User: The target is a LOB domain-containing protein from Brassica: MEALGTDTKHGRCCVCMVKNKICTRKCEFAAYFPNEMQGDYEAGTKLFGTPNIIRMMKLAPHEQKHLLASSILKEGAAWIRGGYGVI

The starting binder is a nanobody, numbered sequentially along its chain: EVQLVESGGGLVQPGGSLRLSCAASGVTSSRSAMGWFRQAPGKGREFVATHLSEIFNGRTNYADSVKGRFTISRDNAGNSVYLQMNSLRAEDTAVYYCLFRRLELFTVAEKYDYWGQGTQVTVSS

Predicted complex (target, then binder):
């Protein structure tokens, strides 16, 4: 029963939230960008852009997708939210 | 090994323009980000602009405070990045730093930040 949208216990993942789409259990991004990572994901999208993130995630081998997602979030945070030069 | 040299800073009146350059040497990477940060007196460094390498479609991004006034570009070889700064304001006064990072996203290897020494931009009447 997927017509009702997001599993209320888990919420929409960051990708579906940005795209304003229903997030089902079959969502290919939910495991990698859960909604609690919204701030880091926003920084990642500012750096890479949503199209690049989706393309990279779809092309990556399955066993490397968690590392890729983590790297995207870390780079976004470092560039955009400034691990560089904070007082 | 990796070295970044900024140039093009100077003194300019409000409303004026400057073009900063950053030349990287010792770099061979098809997956990278180059960009600019700035640090005004008494403040931390703040993000200004990024330019990703061609494999990321050359994506650019800007801090909200400079959108529409600054343009980042990168030469075809990808070893130099430029910041065209138009409609300059007193608030843009800062030391501008070039940053290079490799974006090898499938590795656990530690990634290093490569910073230039900075170039001063002063916007004053």

Where does it sit?

Model: On a mostly helical surface, where the target presents nonpolar Leu47, Phe48, Leu68, Trp79 and Tyr84 alongside acidic Glu75. The nanobody uses its CDR loops and part of its framework. All structures and binding effects here are computed rather than measured, and may be mistaken. Each variant modifies the incumbent, the best binder so far.

User: The binder's CDR3 touches target Trp79 and Tyr84 through Leu99, and Tyr84 through Asp113. Is predicted binding worse or better with leucine 99 to valine and aspartate 113 to alanine?

Model: Neither; it is about the same, so the incumbent stays. Val99 keeps only Trp79, while Ala113 forms a backbone hydrogen bond with target Ile87. Their former Tyr84 contacts seem dispensable or compensated.

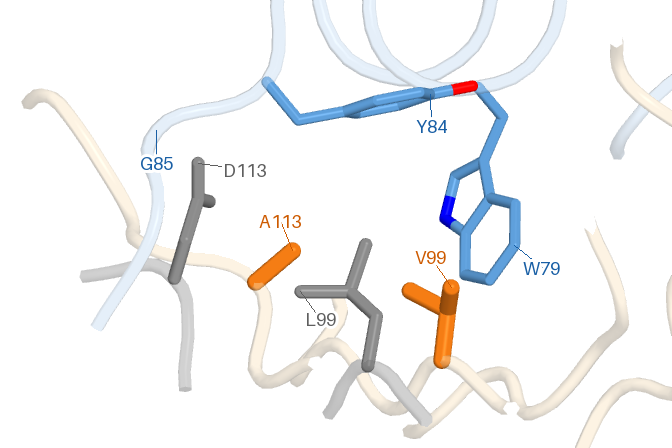
Leucine 99 to valine and aspartate 113 to alanine near target Trp79 and Tyr84, with old side chains gray, new ones orange and target residues blue. Only one of the repeated predictions is pictured each time, with dashes for its possible hydrogen bonds; a bond that most other predictions lack is treated as absent in the text.

User: Met34 in CDR1 grazes target Trp79, and Leu52 in CDR2 rests on target Leu47 and Phe48. How does methionine 34 to glutamine with leucine 52 to phenylalanine compare with the incumbent?

Model: It falls far short in predicted affinity, with no reliable pose. Phenylalanine may crowd that patch, or polar glutamine may disturb the nanobody's own packing.

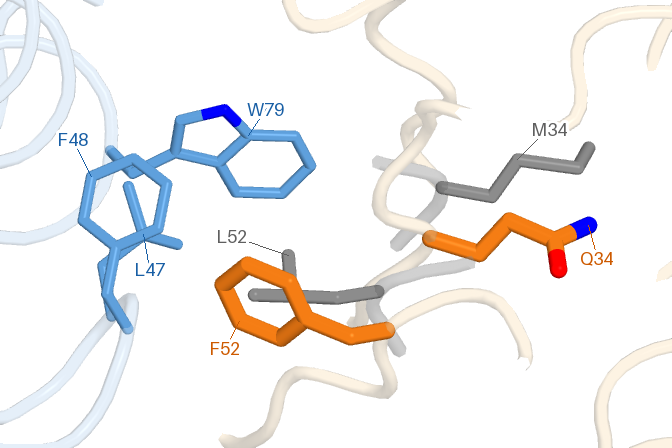
Methionine 34 to glutamine and leucine 52 to phenylalanine, with target Leu47, Phe48 and Trp79.

User: Asn57 in CDR2 hydrogen-bonds to target Asn52, and Leu99 contacts target Trp79 and Tyr84. Categorise asparagine 57 to phenylalanine with leucine 99 to asparagine.

Model: Affinity-neutral in the prediction, so neither is kept. Phe57 lies against target Arg55, and Asn99 hydrogen-bonds to Tyr84. Each trades one kind of contact for another, perhaps evenly.

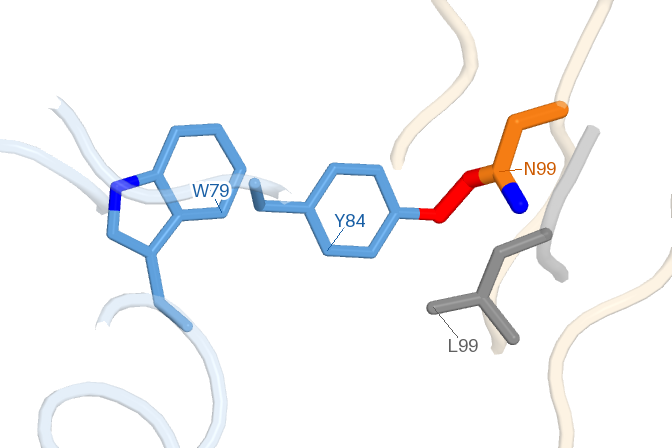
Leucine 99 to asparagine beside target Trp79 and Tyr84.

User: Phe56 in CDR2 covers target Phe48 and Met56, its backbone bonding to Asn52. Arg101 in CDR3 forms a salt bridge with target Glu75 and leans on Trp79. Do phenylalanine 56 to serine and arginine 101 to tyrosine hurt binding?

Model: Yes, severely, by prediction, and no credible complex emerges. Serine offers little nonpolar surface and tyrosine has no positive charge; either loss could be responsible.

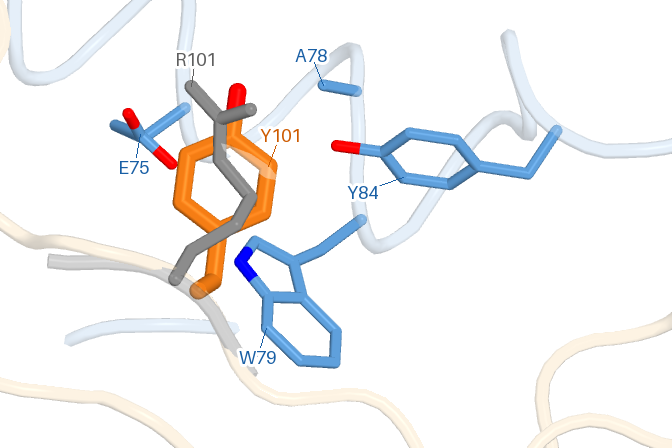
Arginine 101 to tyrosine, overlaid on the incumbent's pose near target Glu75 and Trp79.

User: In CDR3, Phe106 touches target Ala60, Gln64 and Leu68, and Lys111 pairs with target Glu75. Would you expect phenylalanine 106 to leucine and lysine 111 to tyrosine to loosen the hold?

Model: No, they are predicted to tighten it, and this becomes the incumbent. Leu106 touches only Leu68, and Tyr111 makes no lasting target contact. Leucine may fit more comfortably, but the contacts do not explain the gain.

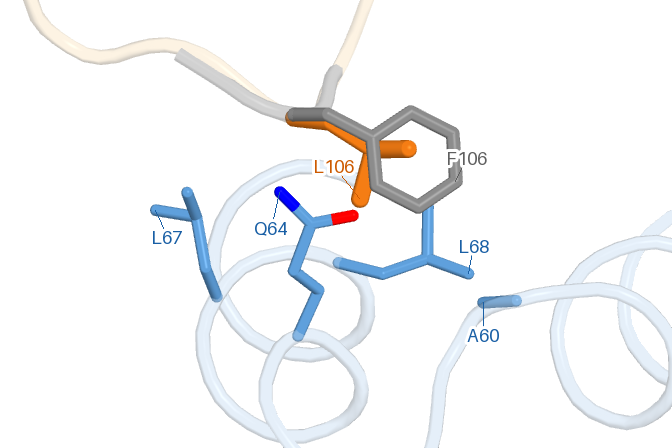
Phenylalanine 106 to leucine near target Ala60, Gln64 and Leu68.

User: Met34 skims target Trp79, and Asn57 bonds to target Asn52. Rate methionine 34 to valine with asparagine 57 to tryptophan.

Model: Very harmful, most likely; the modelled pose becomes uncertain. Position 57 tolerates phenylalanine in an earlier variant, so tryptophan's extra bulk may be excessive, or Met34 may matter within the nanobody's fold.

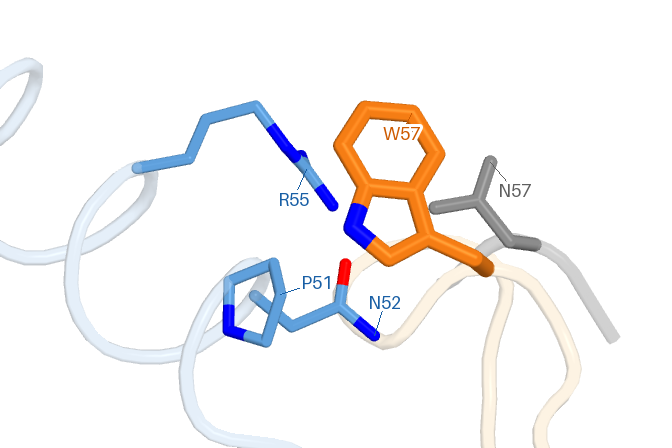
Asparagine 57 to tryptophan, overlaid on the incumbent's pose near target Asn52 and Arg55.

User: Leu105 in CDR3 nestles among target Phe48, Met56, Leu68 and Ser71, with a backbone bond to Ser71. Leu106 touches target Leu68. Is binding worse or better with leucine 105 to tyrosine and leucine 106 to valine?

Model: Predicted to be much worse, without a dependable pose. Tyrosine may bury its hydroxyl in largely nonpolar surroundings, and valine may be too short.

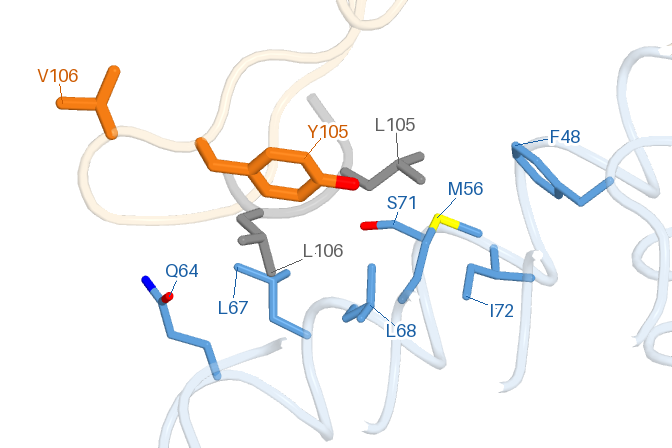
Leucine 105 to tyrosine and leucine 106 to valine, overlaid on the incumbent's pose near target Phe48, Leu68 and Ser71.

User: Leu52 sits on target Leu47 and Phe48, while Tyr111 has no stable target partner. How does leucine 52 to asparagine with tyrosine 111 to valine compare?

Model: Its computed affinity falls well below the incumbent's, and its placement is unresolved. A polar amide probably suits that greasy patch poorly, though Val111 could also alter the loop.

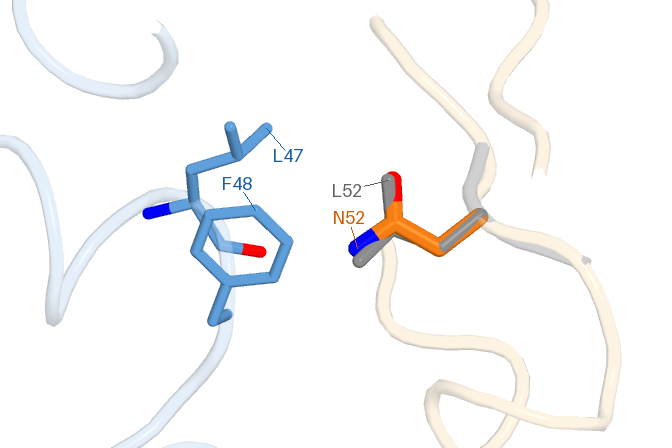
Leucine 52 to asparagine, overlaid on the incumbent's pose beside target Leu47 and Phe48.

User: With Leu52 on that same patch and Leu106 against target Leu68, categorise leucine 52 to valine plus leucine 106 to arginine.

Model: Strongly affinity-reducing, as modelled, with no trustworthy pose. Valine stays nonpolar but has less reach, while arginine brings charge to a hydrophobic contact. Either could be costly.

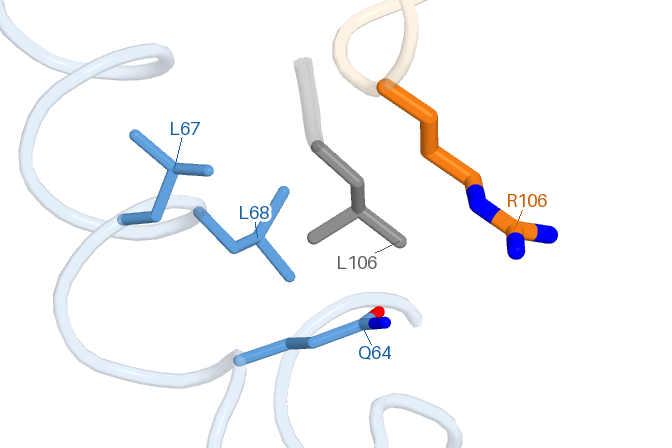
Leucine 106 to arginine near target Gln64, Leu67 and Leu68.

User: Phe56 contacts target Phe48, Met56 and Asn52, while Glu104 in CDR3 has no persistent contact. Do phenylalanine 56 to leucine and glutamate 104 to aspartate hurt binding?

Model: No, they are predicted to help, and both enter the incumbent. Leu56 touches Phe48 and Asn52 and keeps the backbone bond; Asp104 still has no steady partner. Among other shifts, binder Arg101 gains a hydrogen bond to target Tyr84. The binder may settle differently, but neither replacement can take sole credit.

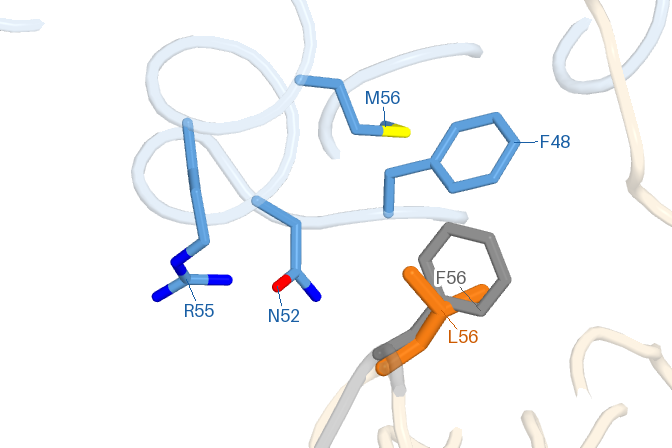
Phenylalanine 56 to leucine near target Phe48, Asn52 and Met56.

User: Leu99 and Arg101 both touch target Trp79 and Tyr84, and Arg101 also pairs with Glu75. Would leucine 99 to histidine and arginine 101 to leucine loosen the hold?

Model: Yes, greatly, in the prediction, leaving no convincing pose. Position 99 accepts valine and asparagine in earlier variants, so losing arginine's polar bonds is the likelier cause, though histidine may also fit badly.

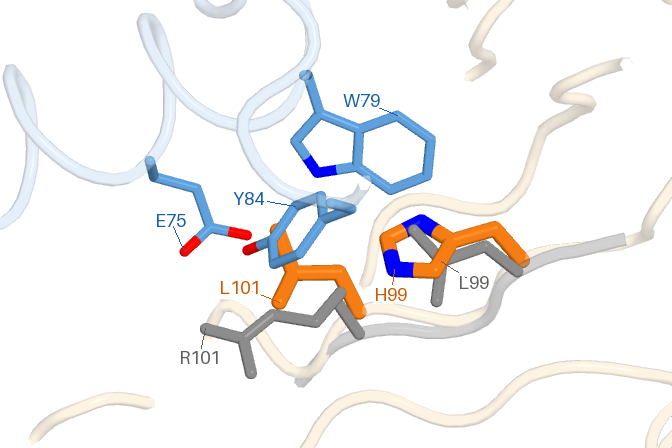
Leucine 99 to histidine and arginine 101 to leucine, overlaid on the incumbent's pose near target Glu75, Trp79 and Tyr84.

User: Arg101 has those same partners, and Leu106 now touches target Gln64 and Leu68. Rate arginine 101 to valine with leucine 106 to tryptophan.

Model: Most likely very harmful; the prediction finds no secure arrangement. Valine cannot form the salt bridge, and tryptophan may overfill the space at 106.

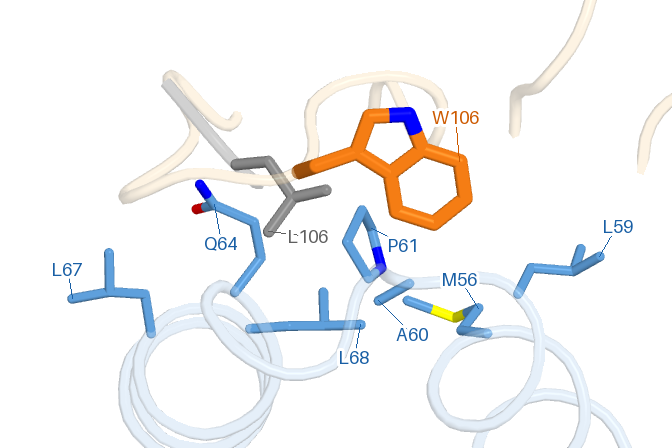
Leucine 106 to tryptophan near target Gln64, Leu67 and Leu68.

User: Arg59 in CDR2 hydrogen-bonds to the target backbone at Thr45, Lys46 and Leu47 and lies against Phe48 and Gly49. Arg101 still engages target Glu75, Trp79 and Tyr84. Is binding worse or better with arginine 59 to threonine and arginine 101 to tyrosine?

Model: Far worse, by prediction, with the pose in doubt. Threonine is probably too short to reproduce those backbone bonds, but Tyr101 also appears in another poor variant, so Arg59's importance is not isolated.

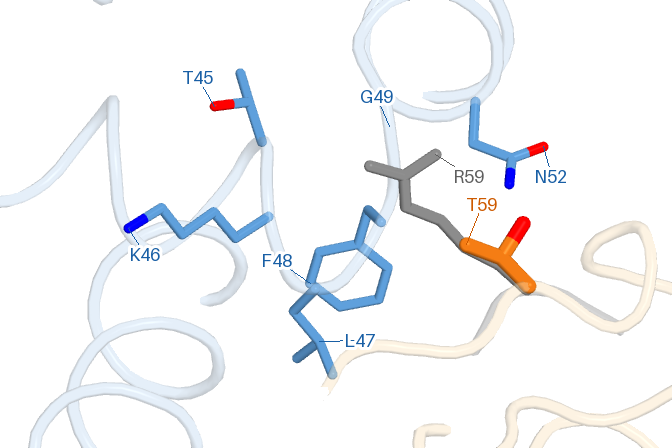
Arginine 59 to threonine, overlaid on the incumbent's pose near target Thr45, Lys46 and Leu47.

User: Leu56 touches target Phe48 and Asn52. Leu105 touches target Phe48, Leu68 and Ser71, with a backbone bond to Ser71. How does leucine 56 to phenylalanine with leucine 105 to phenylalanine compare?

Model: It outperforms the incumbent in predicted affinity and succeeds it. Phe56 regains target Met56, and Phe105 extends to Ile72 and Glu75. The larger rings plausibly fill the surface better, outweighing lost hydrogen bonds from binder positions 57 and 105.

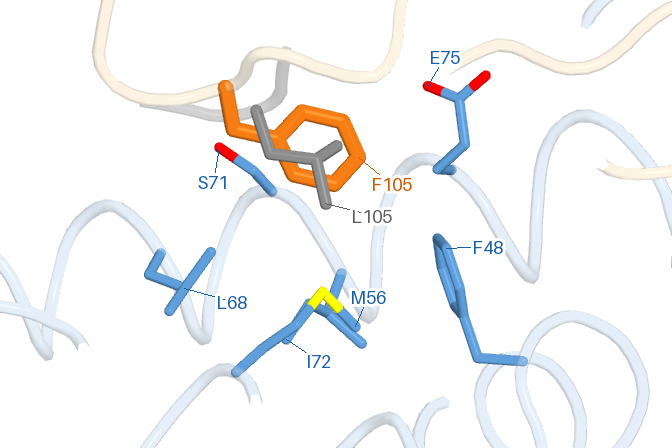
Leucine 105 to phenylalanine among target Phe48, Leu68, Ser71, Ile72 and Glu75.

User: Phe105 now has that wider footprint, and Leu106 touches target Gln64, Leu67 and Leu68. Categorise phenylalanine 105 to threonine with leucine 106 to tyrosine.

Model: Sharply affinity-reducing in the model, with no well-defined pose. Threonine probably leaves much of the ring's space empty, and tyrosine adds bulk and polarity beside the target's leucines.

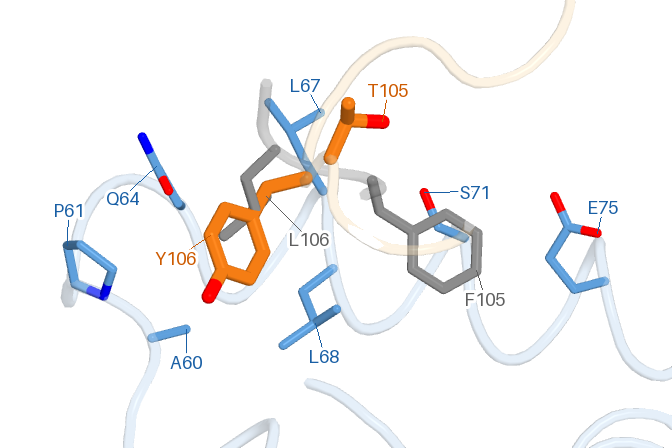
Phenylalanine 105 to threonine and leucine 106 to tyrosine near target Leu67, Leu68 and Ser71.

User: Ala33 in CDR1 sits against target Trp79, and Phe105 spans target Phe48, Leu68, Ser71, Ile72 and Glu75. Do alanine 33 to methionine and phenylalanine 105 to aspartate hurt binding?

Model: Yes, badly, according to the prediction, which yields no reliable complex. Aspartate would place negative charge among nonpolar residues and near Glu75, while methionine may crowd Trp79.

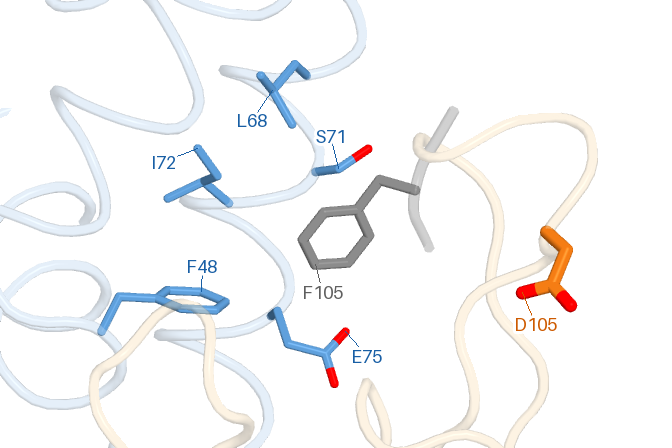
Phenylalanine 105 to aspartate, overlaid on the incumbent's pose near target Phe48, Leu68 and Glu75.

User: Which design is best overall?

Model: The incumbent carrying Asp104, Phe105, Leu106 and Tyr111, with Phe56 restored: EVQLVESGGGLVQPGGSLRLSCAASGVTSSRSAMGWFRQAPGKGREFVATHLSEIFNGRTNYADSVKGRFTISRDNAGNSVYLQMNSLRAEDTAVYYCLFRRLDFLTVAEYYDYWGQGTQVTVSS

Its predicted binding is far better than the starting design's, though its modelled interface is only moderately certain.

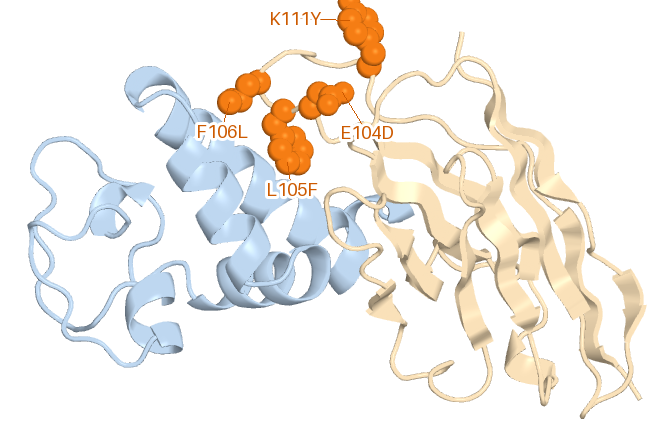
The final complex, with the target pale blue, the binder pale orange and side chains that differ from the start as orange spheres.

User: What does this target want from a binder?

Model: The predictions favor well-fitted hydrophobic side chains around target Phe48 and Leu68: leucine at binder 52 and 106, phenylalanine at 105, and phenylalanine or leucine at 56. They also favor keeping Arg101 against target Glu75, Trp79 and Tyr84, and Arg59 against the target backbone. Binder Ala33, Phe37, Phe47 and Trp115 add packing around target Trp79 and Tyr84, where position 99 appears more forgiving.

They disfavor polar or charged residues at 52, 56, 105 and 106, valine or phenylalanine at 52, valine or tryptophan at 106, and replacing Arg101 or Met34. Since every variant pairs two replacements, these individual preferences remain inferences.